# Substitutions in a minibinder against dodecin

The target is dodecin from Nitrososphaeria.

Target sequence: MVYKYIEIVGTSPTGINEAVNNAFKEASKTVKNIQWGEMGRVTFRLDENQQVEYQVEVRIGFKIERAD

Starting minibinder sequence: SDNERMMGIADKLFALMGKYEKKLQNELLASPFKDYDKIFDKKLEEAKKELYALAKKMKDPAAIHIARSIVRFFRENKKEYLDFMKKLKKAKQ

All structures and binding effects described here are computed rather than measured.

## Variant 1: F73V

Problem: F73, in binder helix 3, rests against target I16, M39, G40 and V42. Is F73V predicted to let the binder engage the target more strongly?

Solution: No, less strongly, so the start remains the running best. Valine reaches only target M39 and is probably too short to cover this largely nonpolar patch.

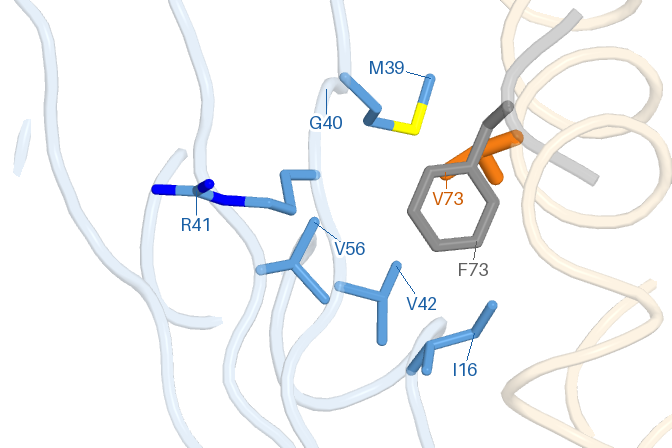
F73V near target I16, M39, G40 and V42, with the old side chain gray, the new one orange and target residues blue. In every panel, a dashed line is a polar contact in that particular model; the text follows the consensus of the predictions, so the two can differ.

## Variant 2: F84L

Problem: Farther along helix 3, binder F84 meets target F44 and V52. Is F84L a predicted help, a hindrance, or neither?

Solution: A hindrance, so F84 stays. Leucine keeps both partners and adds target Y54, while contacts shift elsewhere. An aromatic ring may suit these strand residues better, though the contacts give no clear explanation.

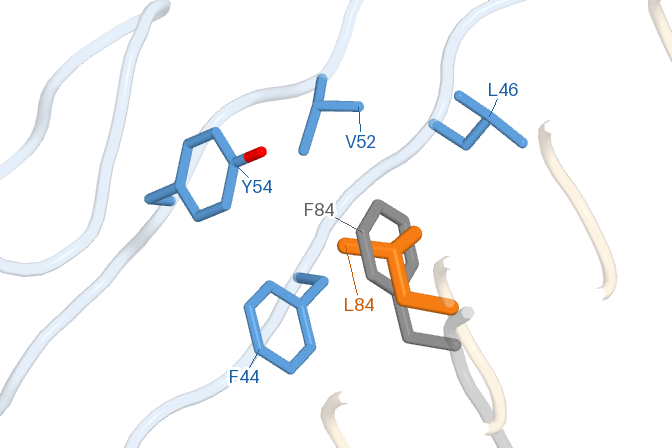
F84L beside target F44, V52 and Y54.

## Variant 3: D2Q

Problem: Early in helix 1, binder D2 touches target N33 and hydrogen-bonds to Q35. If your budget covers only variants expected to improve binding, does D2Q qualify?

Solution: It doesn't; predicted binding is flat, and D2 stays. Glutamine keeps the contact with target N33 and bonds to the I34 backbone instead of Q35, apparently an even trade.

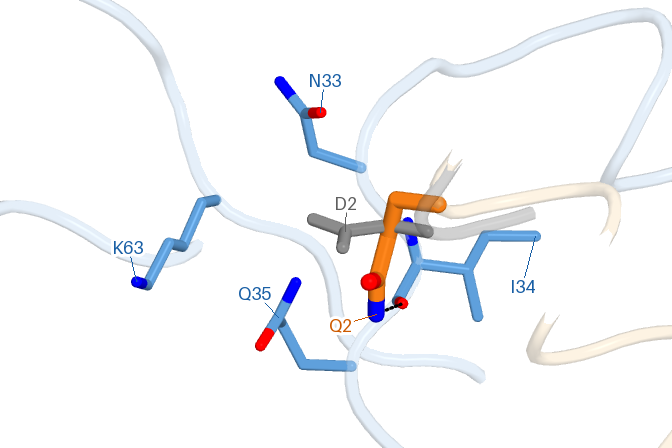
D2Q beside target N33, I34 and Q35.

## Variant 4: F14L

Problem: Binder F14, in helix 1, lies against target V20, N21, F24 and M39, with a backbone hydrogen bond to N17. Does F14L gain or lose predicted affinity?

Solution: It gains predicted affinity and becomes the running best. Leucine keeps the hydrogen bond and touches target N17, V20 and N21, giving up F24 and M39. The smaller side chain may sit more comfortably against the target helix.

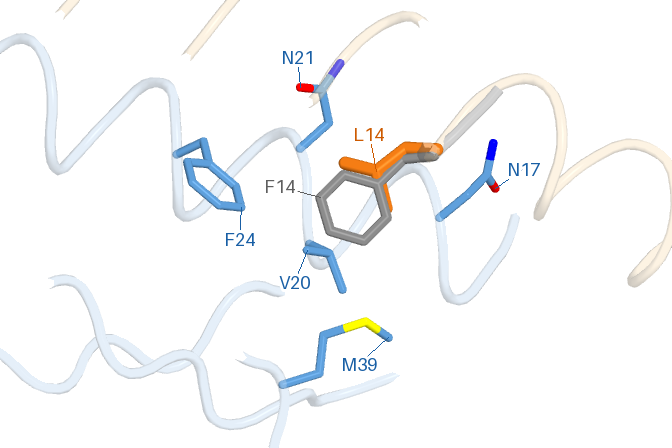
F14L among target N17, V20, N21, F24 and M39.

## Variant 5: N3L

Problem: Binder N3, in helix 1, hydrogen-bonds to the target backbone at S28, V31, N33 and I34. Is N3L expected to make the binder engage more strongly?

Solution: No, far less strongly in the prediction, so N3 stays. The binder can no longer be placed reliably. Asparagine's amide probably anchors it at this target loop, and leucine's side chain cannot form hydrogen bonds.

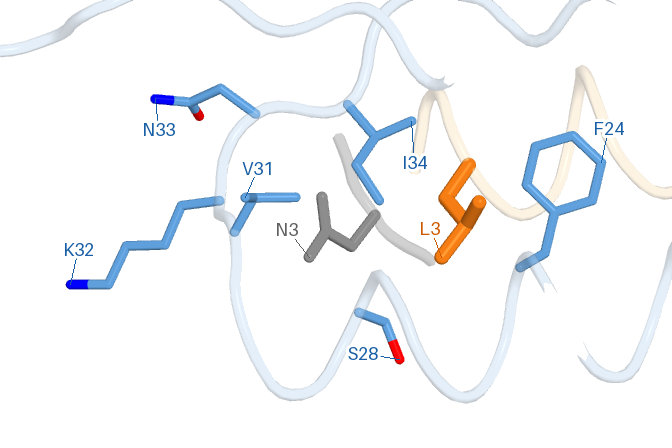
N3L near target S28, V31, N33 and I34.

## Variant 6: F73W

Problem: In the running best, F73 contacts target I16, M39, G40, V42 and V56. What is your verdict on F73W: help, hindrance, or neither?

Solution: Neither, really, as computed, so F73 stays. Tryptophan covers target I16, M39 and V42 and hydrogen-bonds to the G40 backbone, but loses V56. Either large aromatic seems able to fill the site.

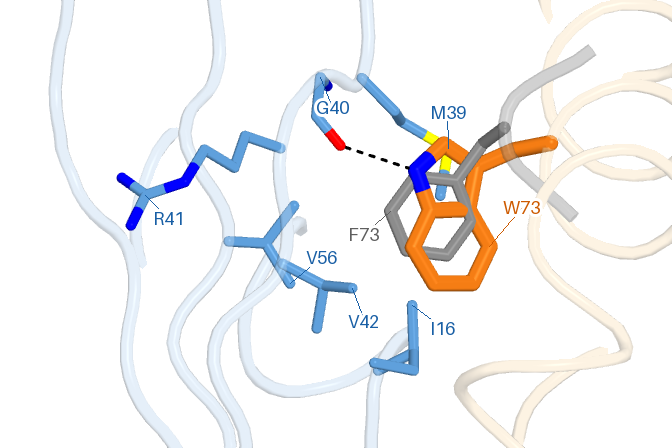
F73W against target I16, M39, G40, V42 and V56.

## Variant 7: L14A

Problem: Binder L14 touches N17, V20 and N21 on the target helix. Does L14A qualify as an improvement worth paying for?

Solution: It doesn't; predicted binding goes down, and L14 stays. Alanine retains only its interactions with target N17. Since leucine outperforms both phenylalanine and alanine, the site appears to prefer a medium-sized nonpolar side chain.

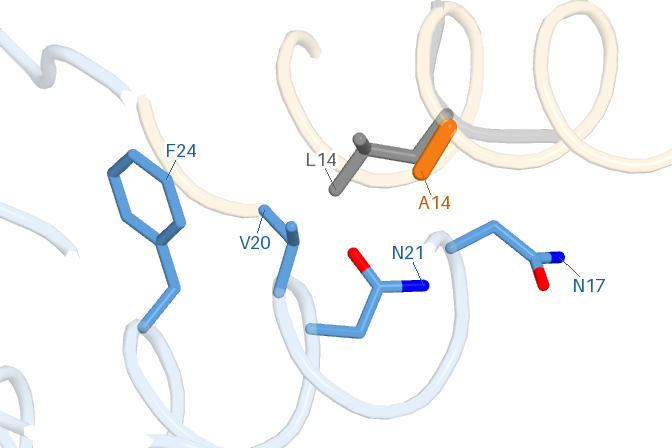
L14A facing target N17, V20 and N21.

## Variant 8: L88V

Problem: Late in helix 3, binder L88 leans on target L46. Compared with the running best, does L88V gain or lose modelled affinity?

Solution: It loses a great deal of modelled affinity, so L88 stays. Valine makes no lasting target contact. Its shorter reach is the likely cause, and its lower helix propensity may contribute.

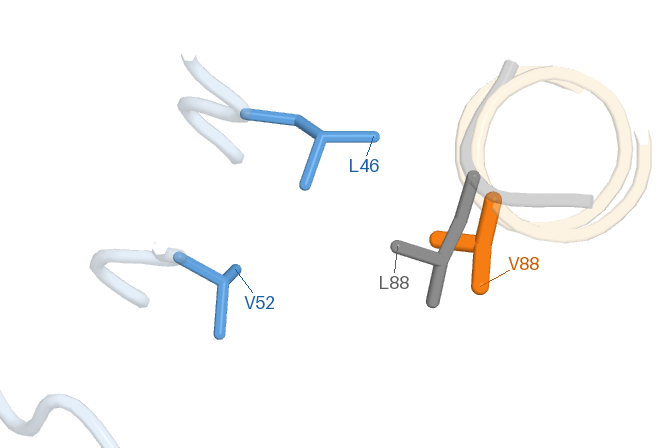
L88V near target L46 and V52.

## Variant 9: D2N

Problem: Binder D2 still touches target N33 and hydrogen-bonds to Q35. Is the uncharged D2N variant predicted to engage more strongly?

Solution: No, less strongly, so D2 stays. Asparagine bonds to the target I34 backbone but loses both original contacts. Glutamine also gives up the charge and the Q35 bond, yet is tolerated, so losing target N33 may be what matters.

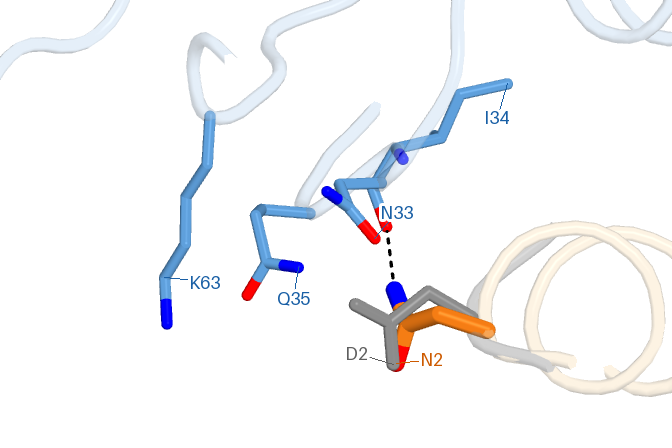
D2N beside target N33, I34 and Q35.

## Variant 10: K92Y

Problem: Binder K92, at the end of helix 3, only grazes target Q50. Would you call K92Y a help, a hindrance, or neither?

Solution: Neither, in the prediction, so K92 stays. Tyrosine likewise just brushes target Q50, suggesting that this position is too peripheral to matter much.

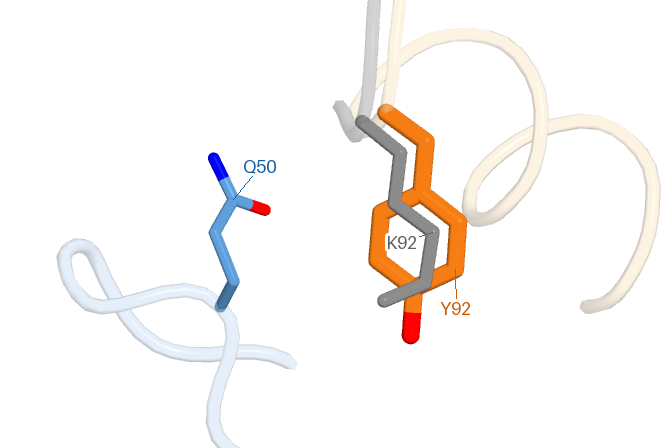
K92Y near target Q50.

## Variant 11: F73V

Problem: With L14 in place, binder F73 spans target I16, M39, G40, V42 and V56. Does F73V earn a place in an improvements-only budget in this background?

Solution: It doesn't; computed binding goes down, and F73 stays. Valine again touches only target M39, supporting the inference that this position needs bulk.

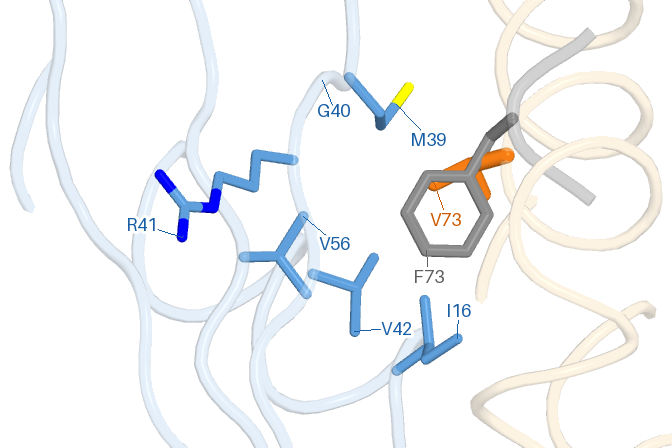
F73V among target I16, M39, G40, V42 and V56.

## Variant 12: E21V

Problem: Binder E21, in helix 1, lies against target G15 and I16 and hydrogen-bonds to the backbone of I16 and N17. Does E21V gain or lose predicted affinity?

Solution: Predicted affinity falls sharply, so E21 stays. No reliable bound arrangement emerges. Glutamate probably caps the exposed backbone NH groups at the start of the target helix, which valine cannot do.

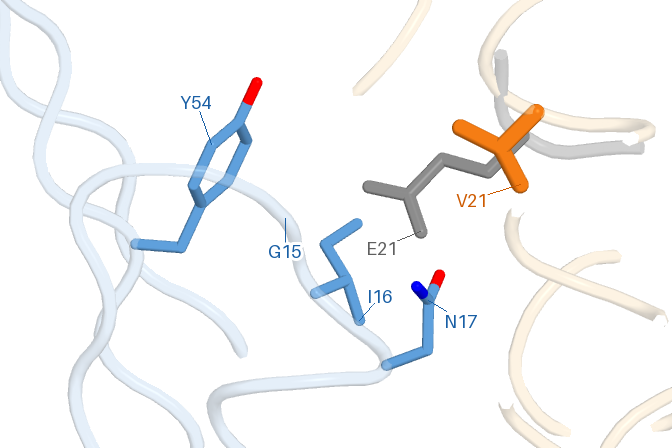
E21V near target G15, I16 and N17.

## Variant 13: S69N

Problem: Binder S69, in helix 3, touches target E38 and hydrogen-bonds to the M39 backbone. Should we expect S69N to engage the target more strongly?

Solution: No, far less strongly as modelled, so S69 stays. Asparagine keeps both interactions, but binder M17 and I70 lose target M39, and M17 also loses I16. The larger side chain may wedge the surfaces apart.

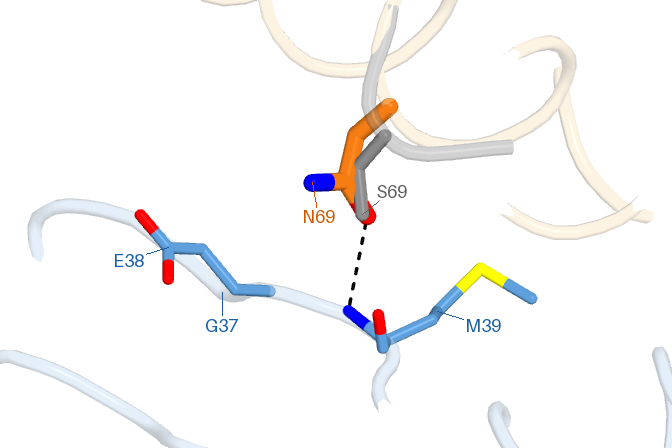
S69N beside target G37, E38 and M39.

## Variant 14: M17L

Problem: Binder M17, in helix 1, reaches target I16, N17 and M39. Is M17L a help, a hindrance, or neither?

Solution: A predicted help, and it joins F14L in the running best. Leucine touches only target N17, while binder F84 gains target Y54. The local contacts do not explain the gain, although leucine's lower flexibility might contribute.

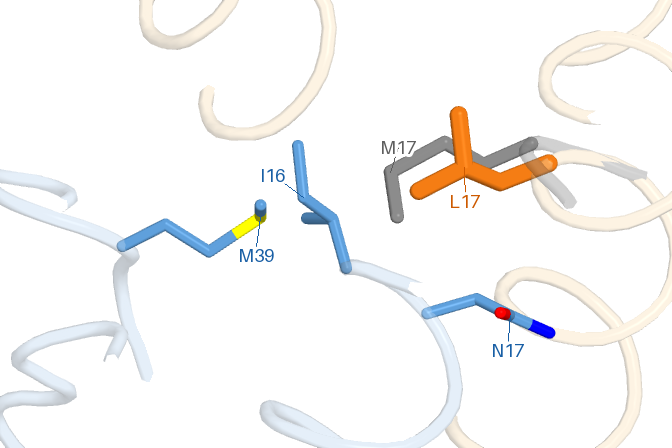
M17L facing target I16, N17 and M39.

## Variant 15: M6F

Problem: Binder M6, in helix 1, runs along target I34, Q35 and W36. If only improvements get funded, does M6F qualify?

Solution: It qualifies; predicted binding goes up, and M6F enters the running best. Phenylalanine keeps target I34 and W36, drops Q35 and adds F24 and G37. Its ring probably fills the space between the target helix and strand better.

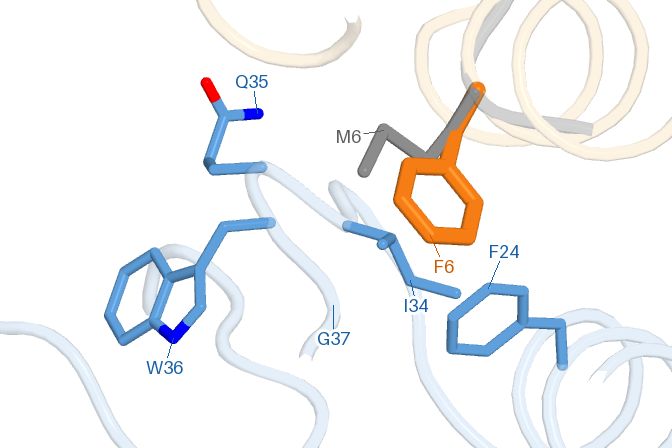
M6F among target F24, I34, W36 and G37.

## Variant 16: D11S

Problem: Binder D11, in helix 1, now hydrogen-bonds to target N21. Does D11S gain or lose computed affinity against the running best?

Solution: Neither; computed affinity is conserved, and D11 stays. Serine hardly reaches target N21, so that bond seems to contribute little.

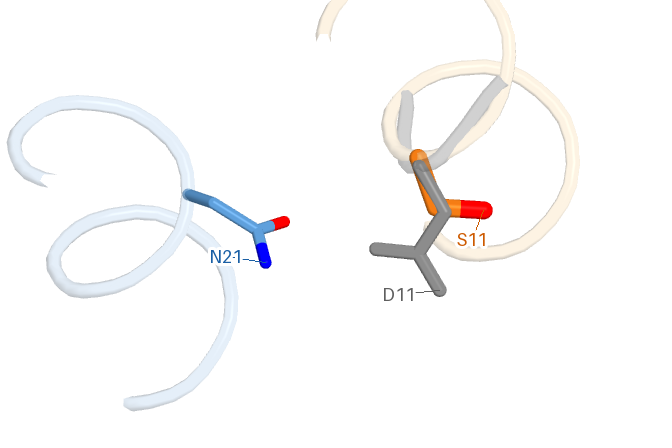
D11S near target N21.

## Variant 17: I70F

Problem: Binder I70, in helix 3, sits against target M39. Is I70F predicted to make the binder engage more strongly?

Solution: No, less strongly, so I70 stays. Phenylalanine still meets only target M39, and binder D11 loses its bond to target N21. The ring may crowd the site without finding new partners.

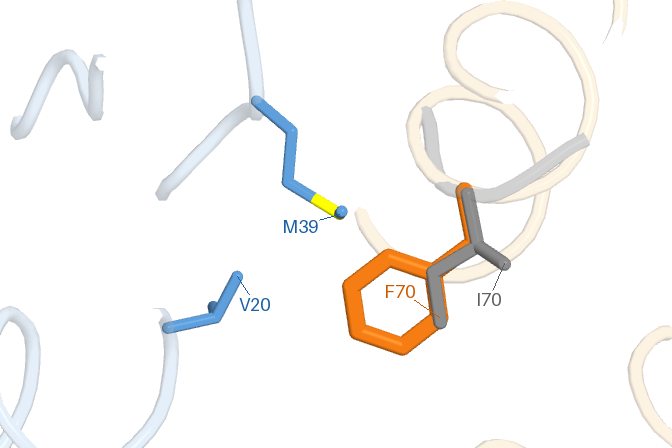
I70F near target V20 and M39.

## What this target wants

The overall best design carries F14L, M17L and M6F. It is predicted to bind far better than the start, with a confidently modelled interface.

Final sequence: SDNERFMGIADKLLALLGKYEKKLQNELLASPFKDYDKIFDKKLEEAKKELYALAKKMKDPAAIHIARSIVRFFRENKKEYLDFMKKLKKAKQ

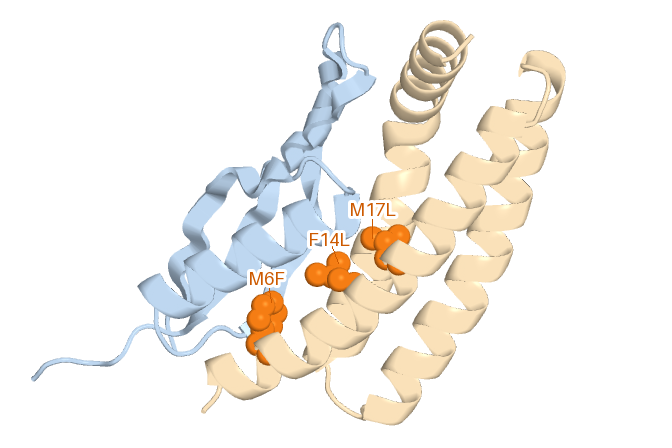
The final complex, with the target pale blue, the binder pale orange and side chains that differ from the start as orange spheres.

The predictions favor polar anchors on the target backbone: binder N3 at the loop, E21 at the start of the helix, and a small S69 beside the strand. Around them, they favor nonpolar side chains sized to each site: aromatics at binder positions 6, 73 and 84, leucine at 14, 17 and 88, and isoleucine at 70.

The largest predicted losses come from making binder N3 or E21 nonpolar, enlarging S69 or shortening L88. Valine at 73, alanine at 14, leucine at 84, phenylalanine at 70 and asparagine at 2 are also disfavored, while the substitutions tried at binder positions 11 and 92 make little predicted difference.